The antibody Fv described here covers a largely helical surface of alkylmercury lyase from Paenarthrobacter, where glutamates lie among leucines and alanines, bordered by loops and a strand. All structures and binding effects below are inferred by computation, and none has been measured.

Target sequence: MNAELLTIPGCPHAAPALELFSTALELEGIGVSVTVREISTEDQATAQSFRGSPTFTLNGADLFPSDADPAVTCRVYSTPDGLSGQPTLDTLRRNLQSRLPSANRSA

Starting Fv: VH: EVQLVESGGGLVQPGGSLRLSCAASGFTSDEDYMSWVRQAPGKGPEWVANIYSPGNLTHYVDSVKGRFTISRDNAKNSLYLQMNSLRAEDTAVYYCARLNFNLGVFEYWGQGTLVTVSS VL: DIQMTQSPSSLSASVGDRVTVTCRASEFLLFGVNWYQQKPGKAPKVLIYAASNLLSGVPSRFSGSGSGTDFTLTISSLQPEDFATYYCQQHYPHRWTFGQGTKLEIK

Co-folded model of the target and the binder:
């Protein structure tokens, strides 16, 4: 199981996003460390299907699927409190749960 | 208005115990990190522990693991730090603080409470 | 653990001077540092996040720059209320590391 945080150089939300992802994984009982990968060229963005910083992936799949074209850019998430540079912890946890086999969800 | 008020500091001998409290008010979010950050005289701040609500997920700096326990009572909006097996190097002003999740900074701090560990 | 070393440890300057303080990390920091101001007898107050982003309400005379291992805080025209100790701080999940501080004295 592989958890990655994809970022661009200088992203102001990257550090809080790393905290958020690590916390979400811990709360869901997923015992992996987050690997940070920097995306700095348009070719890298295309190859990784990277739709902006930060991006949260589990086993290579974007936890927030998007129709946006891949690009080296900032990403905006919709939250109940408005637009943000990262998702809420609750939404991230739900999207993690949807990627797990049913046996890994709470009984 | 957001307020954090610490209490419970004092003078204690090495090997002793002390319980710190922090009363919190003015917050509206269901998701928060509450933390203890300490500052020894003449030194920079040092993060000690955090607790994430509602899941009671906790983390500690290595130097206090097994000796300190962070806890909270959400009904009272209160944060606690139980400090056992105190050492001279634990002498510091202890701050209650709240992390701003979006910015990754300790945005709100209390006034601090002094803990002195001395013979 | 990452060590944060600030320079100088203290400095004296006059009102109106341009002041620069530095922060060096023992390892490459992907996400930069935050900067805090602390006045005697008070808790720290955050000024800058992610190396260069001012928090709302922070005077525009404060600015931050740097990347990797070397970061600076600059006050473009020192005011009497800027007498304080300044700390840099880095963030890795569940770890927040502060520098030892730079004490700024106003003559």
């Amino acid at each position: 199981m592989n958890a990655e945080l994809l970022t661009i150089p200088g992203c102001p939300h990257a550090a809080p996003a790393l905290e958020l992802f690590s916390t979400a994984l811990e709360l869901e009982g997923i015992g992996v460390s987050v690997t940070v990968r920097e995306i700095s060229t348009e070719d890298q963005a295309t190859a990784q299907s990277f739709r902006g910083s930060p991006t949260f992936t589990l086993n290579g799949a974007d936890l927030f699927p998007s129709d946006a074209d891949p690009a080296v850019t900032c990403r905006v998430y919709s939250t109940p409190d408005g637009l943000s540079g990262q998702p809420t912890l609750d939404t991230l946890r739900r999207n993690l749960q949807s990627r797990l086999p049913s046996a890994n969800r709470s009984a | 208005e957001v307020q954090l008020v610490e209490s419970g500091g004092g003078l204690v001998q090495p090997g002793g115990s002390l319980r710190l409290s922090c009363a919190a008010s003015g917050f509206t979010s269901d998701e928060d990190y509450m933390s203890w950050v300490r500052q020894a005289p003449g030194k920079g701040p040092e993060w000690v522990a955090n607790i994430y609500s509602p899941g009671n997920l906790t983390h500690y700096v290595d130097s206090v693991k097994g000796r300190f326990t962070i806890s909270r009572d959400n009904a009272k909006n209160s944060l606690y730090l139980q400090m056992n097996s105190l050492r001279a190097e634990d002498t510091a002003v202890y701050y209650c603080a709240r992390l701003n999740f979006n910015l990754g900074v300790f945005e709100y701090w209390g006034q601090g409470t002094l803990v002195t560990v001395s013979s | 653990d990452i060590q944060m070393t600030q320079s100088p440890s203290s400095l004296s300057a006059s009102v109106g001077d341009r002041v620069t303080v530095t922060c060096r990390a023992s390892e490459f920091l992907l996400f930069g540092v935050n900067w805090y101001q602390q006045k005697p007898g008070k808790a720290p107050k955050v000024l800058i996040y992610a190396a260069s982003n001012l928090l709302s309400g922070v005077p525009s005379r404060f600015s931050g720059s740097g990347s990797g291992t070397d970061f600076t805080l600059t006050i473009s025209s020192l005011q009497p209320e800027d007498f304080a100790t300044y700390y840099c701080q880095q963030h890795y999940p569940h770890r927040w590391t502060f520098g030892q501080g730079t004490k700024l004295e106003i003559k």

Numbering runs sequentially along each chain rather than following an antibody scheme. Binder residues are marked heavy or light, and all others are the target's. Each candidate is made from, and compared with, the best design so far, called the parent.

## Heavy Y52G and G104R

Q: Is the candidate with heavy Y52G and G104R a stronger or weaker binder than the parent?

A: Much weaker, by prediction. Glycine removes the heavy Tyr52 ring that rests against Leu27 and Leu89, while arginine adds bulk and charge where heavy Gly104 only grazes Pro16. No reliable pose emerges, and either change could be responsible.

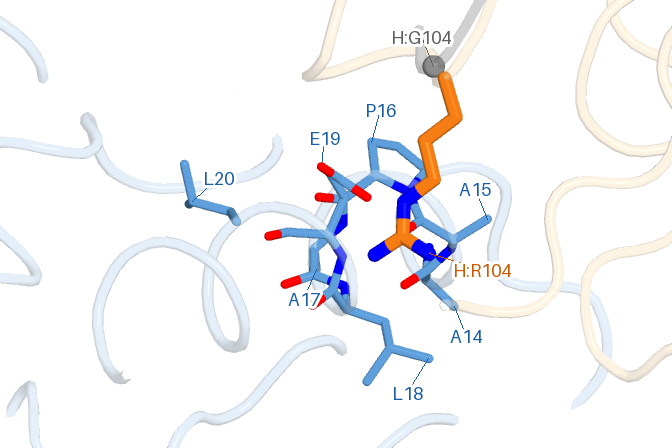
Heavy G104R overlaid on the parent's pose, with the old residue gray, the new one orange and target residues, including Pro16, Glu19 and Leu20, blue. Here and below, any dashes link polar atoms that lie close in one sampled model; only those that persist from model to model count as bonds in the text.

## Light L30H and H91I

Q: Should light L30H and H91I go into the affinity-maturation round?

A: No; they are predicted to undermine binding severely. Light Leu30, which lies against Val36, becomes more polar, and isoleucine cannot reproduce the hydrogen bond from light His91 to Glu19. Both are plausible costs, though the new contacts are uncertain.

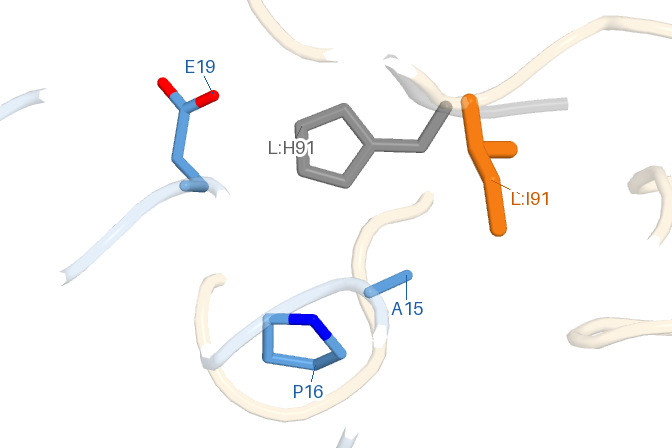
Light H91I with target Ala15, Pro16 and Glu19.

## Heavy L103E and light A50G

Q: Would heavy L103E with light A50G be a step backward?

A: Yes, predicted binding worsens sharply. Heavy Leu103 brushes Pro16, and light Ala50 sits against Pro12. The candidate cannot be placed reliably, but a charge near one nonpolar proline or a missing methyl group at the other may be to blame.

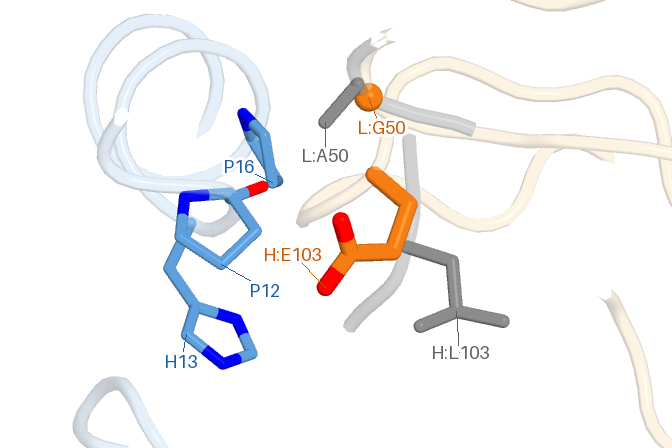
Heavy L103E and light A50G overlaid on the parent's pose, with target Pro12, His13 and Pro16.

## Heavy Y52F

Q: Which tag fits heavy Y52F: better, worse or tie?

A: Worse, by a wide computed margin, and without a dependable pose. Phenylalanine keeps the ring that meets Leu27 and Leu89, dropping only the hydroxyl. That group has no modelled hydrogen bond to the target, so the contacts do not explain the loss.

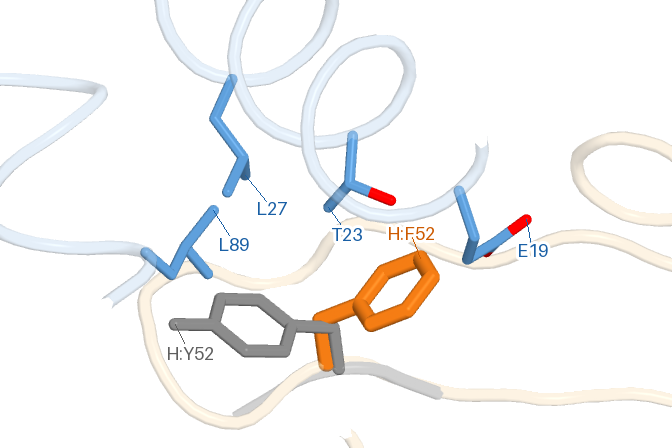
Heavy Y52F with target Thr23, Leu27 and Leu89.

## Heavy Y33V and light L30I

Q: I need a binder at least as good as the parent. Does heavy Y33V with light L30I clear that bar?

A: No, it is predicted to fall short. Heavy Tyr33 hydrogen-bonds to Glu19 and Thr23, which a valine side chain cannot do. Light Ile30 keeps a hydrophobe at the position facing Val36 but branches differently. The new pose is unclear, and the two effects cannot be separated.

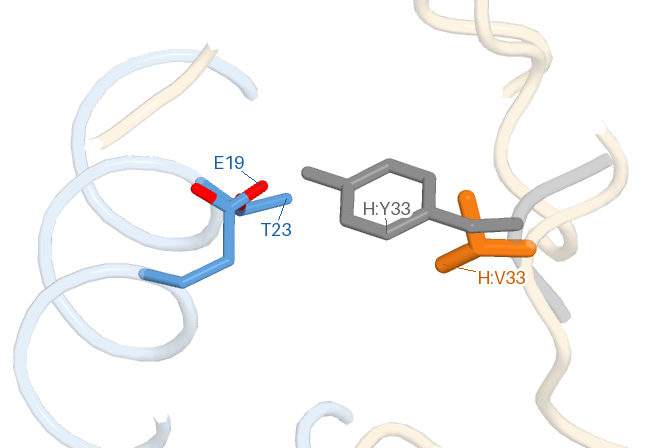
Heavy Y33V with target Glu19 and Thr23.

## Light L30P and F31W

Q: Do light L30P and F31W make a stronger binder or a weaker one?

A: A far weaker one in the model, with no trustworthy placement. Light Phe31 nestles among Ala14, Ala15, Leu18 and Val36, and light Leu30 also covers Val36. Tryptophan may be too large for this patch, or proline may distort the loop.

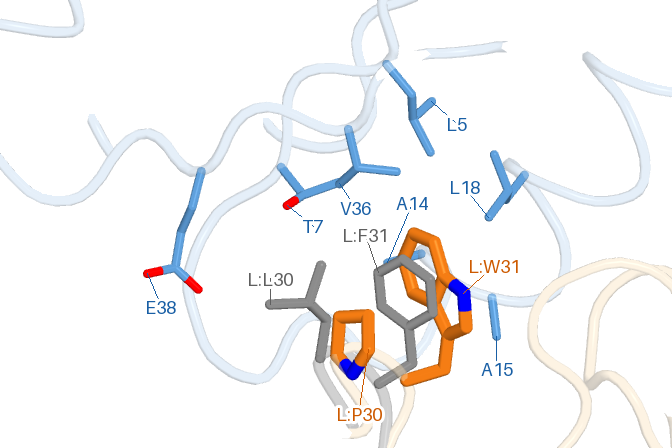
Light L30P and F31W overlaid on the parent's pose, with target Ala14, Ala15, Leu18 and Val36.

## Heavy Y33L and light H91N

Q: Do heavy Y33L and light H91N belong in the affinity-maturation round?

A: No; they lower predicted binding. Both original side chains hydrogen-bond to Glu19. Leucine has no side-chain donor and asparagine reaches less far than histidine, so the glutamate may lose partners, although the resulting geometry is unresolved.

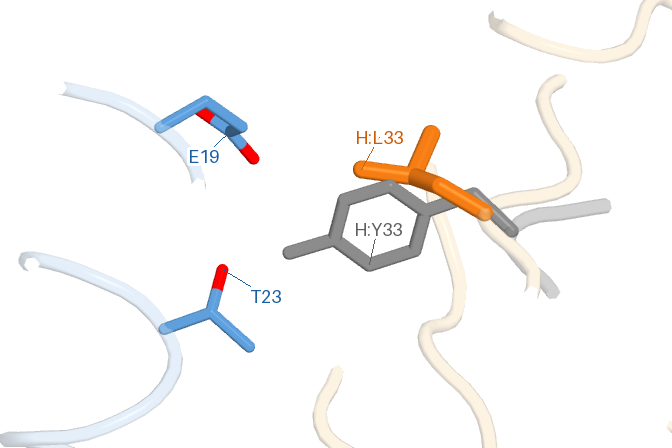
Heavy Y33L with target Glu19 and Thr23.

## Light N53G

Q: Would light N53G set this binder back?

A: Yes, modelled binding worsens and the pose becomes uncertain. Light Asn53 only skims Pro12, too little contact to explain the result. Glycine might loosen CDR-L2, the loop that also carries light Ala50.

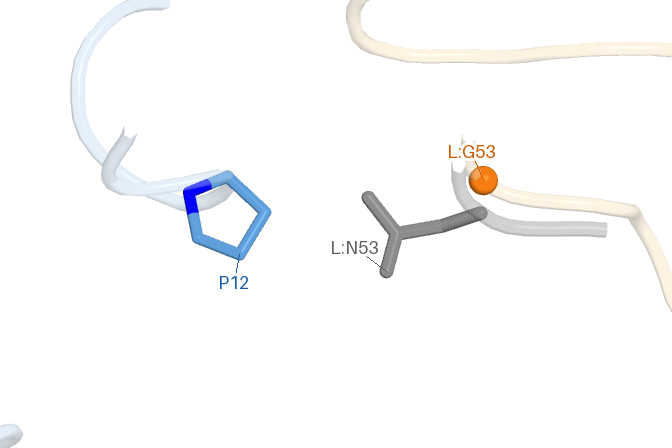
Light N53G with target Pro12.

## Heavy Y52M and L57T

Q: Is heavy Y52M with L57T better, worse or a tie?

A: Far worse, by prediction. Heavy Tyr52 and heavy Leu57 jointly cover Leu27, and reach Leu89 and Glu26 respectively. Flexible methionine and small, polar threonine may cover these leucines poorly, but there is no firm pose to confirm it.

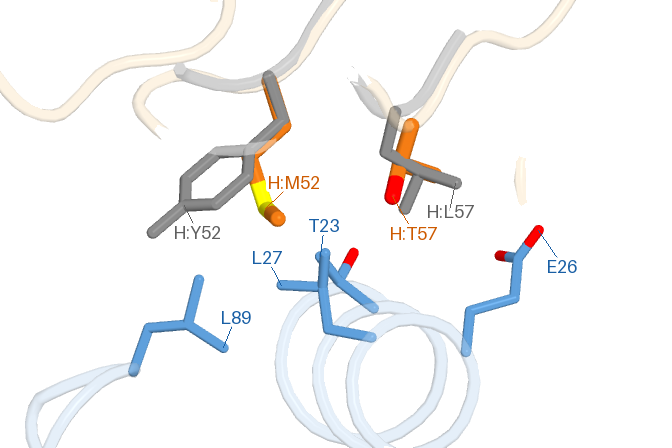
Heavy Y52M and L57T overlaid on the parent's pose, with target Glu26, Leu27 and Leu89.

## Heavy N102E and light P93V

Q: Is the candidate with heavy N102E and light P93V at least as good as the parent?

A: Yes, and it is predicted to surpass it. Heavy Asn102 has only glancing contact with His13, Pro16 and Gln86, whereas the longer glutamate hydrogen-bonds to Ser84. Light Val93 keeps proline's contact with Leu18 but loses Ser22. Either change could supply the gain, and both pass into the new parent.

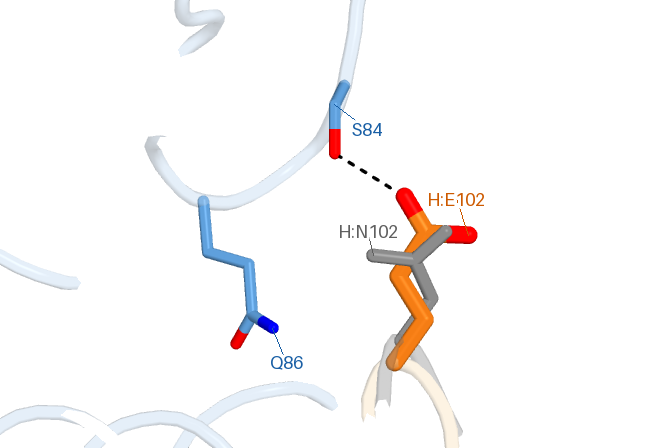
Heavy N102E with target Ser84 and Gln86.

## Heavy E31D and light Y92D

Q: Which describes heavy E31D with light Y92D: stronger than the parent, or weaker?

A: Much weaker, as computed, with no settled pose. Heavy Glu31 lies near the like-charged Asp90, and aspartate keeps that charge. Light Tyr92 rests on Leu18, where a short, charged side chain is probably a poor substitute, though this pair does not isolate it.

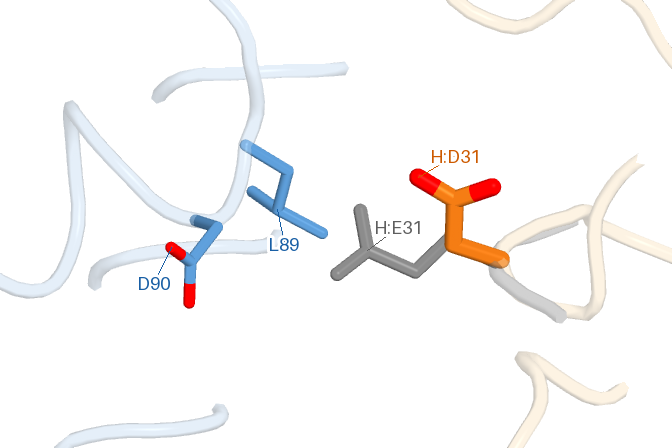
Heavy E31D overlaid on the parent's pose, with target Leu89 and Asp90.

## Light Y92R

Q: Should light Y92R go forward into affinity maturation?

A: No; alone it greatly undermines predicted binding. The arginine's contacts cannot be established, but the tyrosine ring against Leu18 is gone. That hydrophobic spot seems to suit a ring better than a charge, even on a target with several acidic residues.

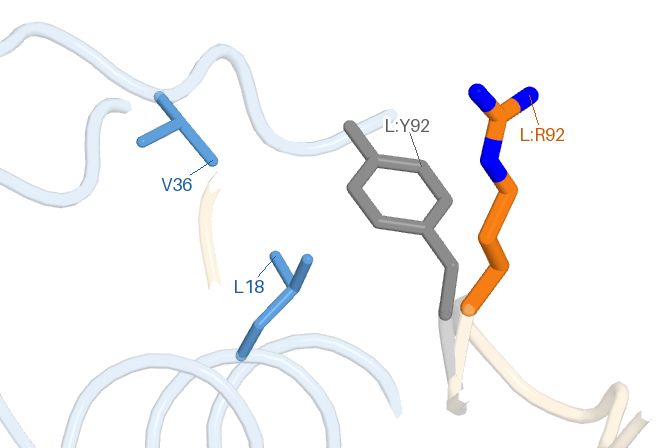
Light Y92R with target Leu18 and Val36.

## Heavy F101M

Q: Would heavy F101M be a step backward?

A: No, a predicted step forward. In the parent, heavy Phe101 presses against Glu19 and Leu20 and makes a backbone hydrogen bond with Gln86. Methionine merely brushes Pro16, Leu20 and Gln86. Elsewhere, light Tyr92 gains contact with Val36, while Glu19 loses its backbone hydrogen bond with light His94 and its packing with light Trp96. These contacts do not readily explain the gain; perhaps a slimmer side chain lets the interface resettle. The change is carried forward.

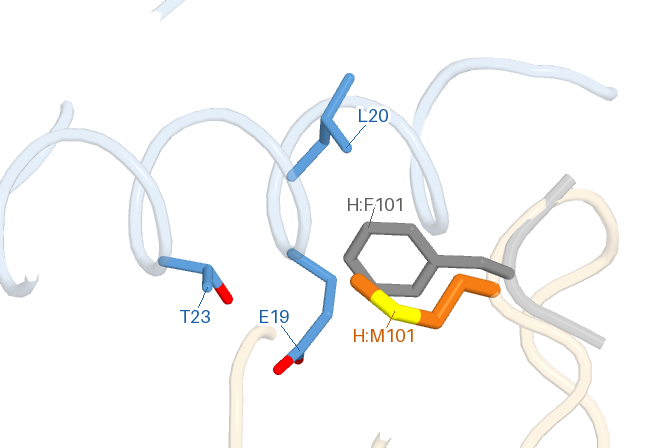
Heavy F101M with target Glu19, Leu20 and Thr23.

## Heavy Y52N and light Y92Q

Q: How should heavy Y52N with light Y92Q be tagged: better, worse or tie?

A: Worse, with a large predicted loss and an undetermined pose. Heavy Tyr52 now covers Thr23, Leu27 and Leu89, and light Tyr92 covers Leu18 and Val36. Smaller polar amides probably suit neither patch, in line with earlier changes at both positions.

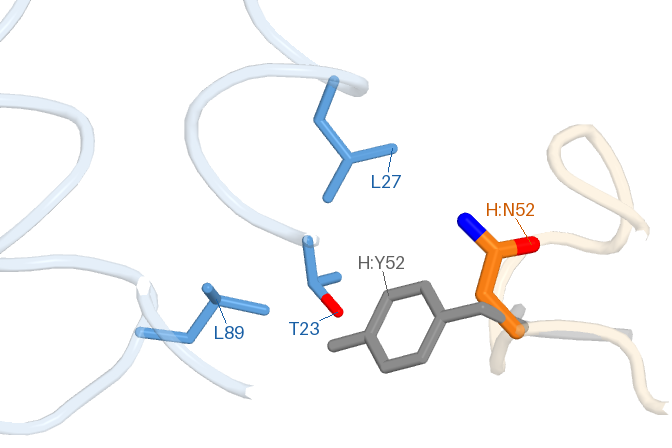
Heavy Y52N overlaid on the parent's pose, with target Thr23, Leu27 and Leu89.

## Heavy L57I and light W96R

Q: Does heavy L57I with light W96R clear the bar set by the parent?

A: Yes, and its predicted binding exceeds it. Light Trp96 hardly reaches Glu19, whereas arginine forms a salt bridge with it. Heavy Ile57 retains Glu26 and Leu27 but loses Thr23.

Nearby, light His91 trades its Glu19 hydrogen bond for contact with Ala15, and heavy Tyr33 stops packing against Glu19. Light His94 settles against Glu19 and loses its bond to Glu26. The charge pairing is an appealing explanation, but neither change is tested alone. Both are kept.

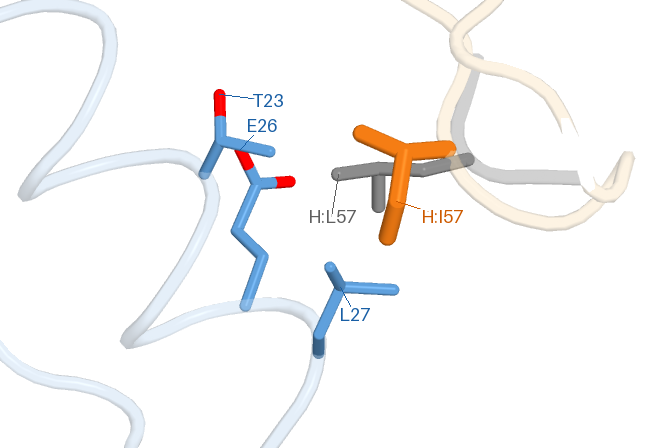
Heavy L57I with target Thr23, Glu26 and Leu27.

## Heavy Y33W

Q: Does heavy Y33W give a stronger binder than the parent, or a weaker one?

A: Neither; it is expected to bind about equally. Tryptophan, also an aromatic hydrogen-bond donor, bonds to and lies against Thr23 as tyrosine does. Light His94 regains its bond to Glu26 without a clear net benefit, and the parent stays.

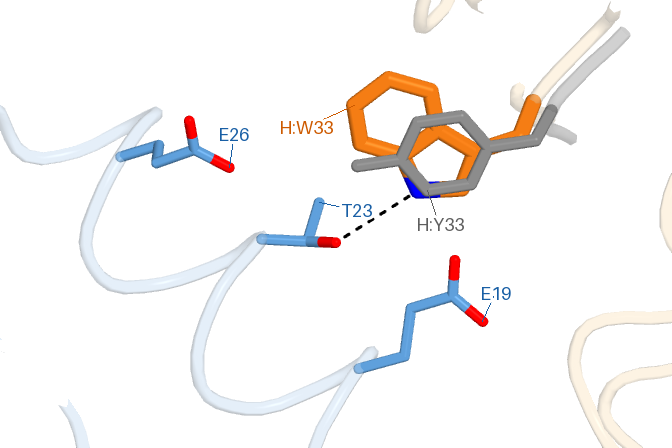
Heavy Y33W with target Glu19, Thr23 and Glu26.

## Heavy M101L and light V93P

Q: Should heavy M101L and light V93P enter the affinity-maturation round?

A: No; predicted binding drops steeply. Heavy Leu101 packs against Glu19, replacing methionine's faint contacts, and the restored light Pro93 meets Glu19 as well as Leu18. Nonpolar groups may crowd the charged glutamate, but neither change can be singled out. The parent stays.

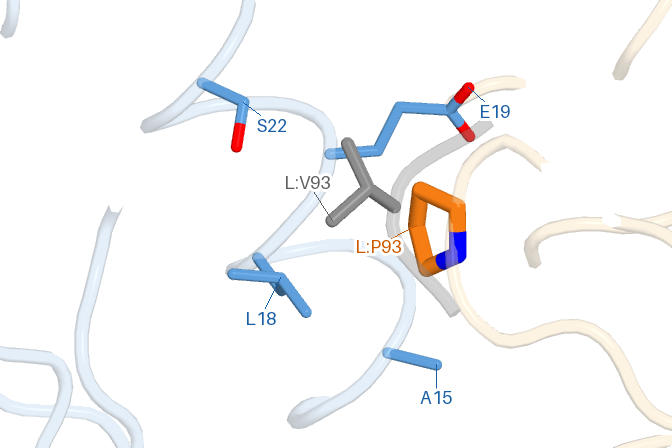
Light V93P with target Leu18, Glu19 and Ser22.

## What this target wants

The best design carries heavy L57I, F101M and N102E with light P93V and W96R. It is predicted to bind far better than the starting Fv, and its interface is modelled with confidence.

Its sequence: VH: EVQLVESGGGLVQPGGSLRLSCAASGFTSDEDYMSWVRQAPGKGPEWVANIYSPGNITHYVDSVKGRFTISRDNAKNSLYLQMNSLRAEDTAVYYCARLNMELGVFEYWGQGTLVTVSS VL: DIQMTQSPSSLSASVGDRVTVTCRASEFLLFGVNWYQQKPGKAPKVLIYAASNLLSGVPSRFSGSGSGTDFTLTISSLQPEDFATYYCQQHYVHRRTFGQGTKLEIK

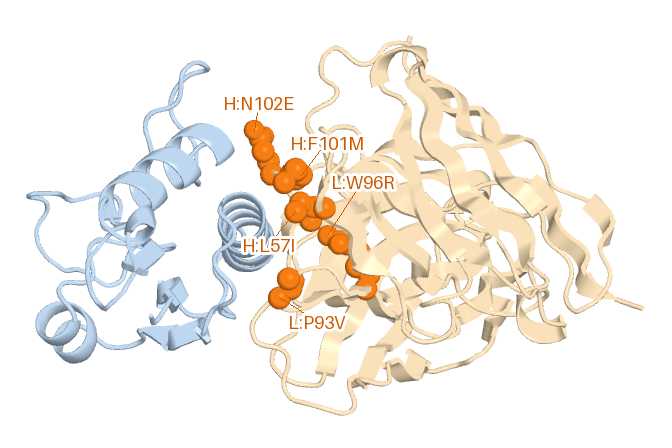
The whole final complex, with the target pale blue, the binder pale orange and side chains that differ from the start as orange spheres.

The predictions favor aromatic cover for two hydrophobic patches. Heavy Tyr52, beside heavy Ile57, covers the patch around Leu27 and Leu89, and even phenylalanine fails to replace it. Light Phe31 and light Tyr92, flanked by light Leu30 and light Val93, cover the patch around Leu18 and Val36. Single changes support the two tyrosines, while the evidence for their neighbors comes from pairs.

Between the patches, the models favor polar partners: a salt bridge from light Arg96 and a hydrogen bond from light His94 to Glu19, and an aromatic donor, tyrosine or tryptophan, at heavy 33 for Thr23. Heavy His59 bonds to Glu26 but is untested. At heavy 101, methionine is preferred to phenylalanine despite touching the target less.

The predictions argue against charge at light 92, against glycine at light 53 and, more tentatively, against crowding Glu19 with nonpolar side chains.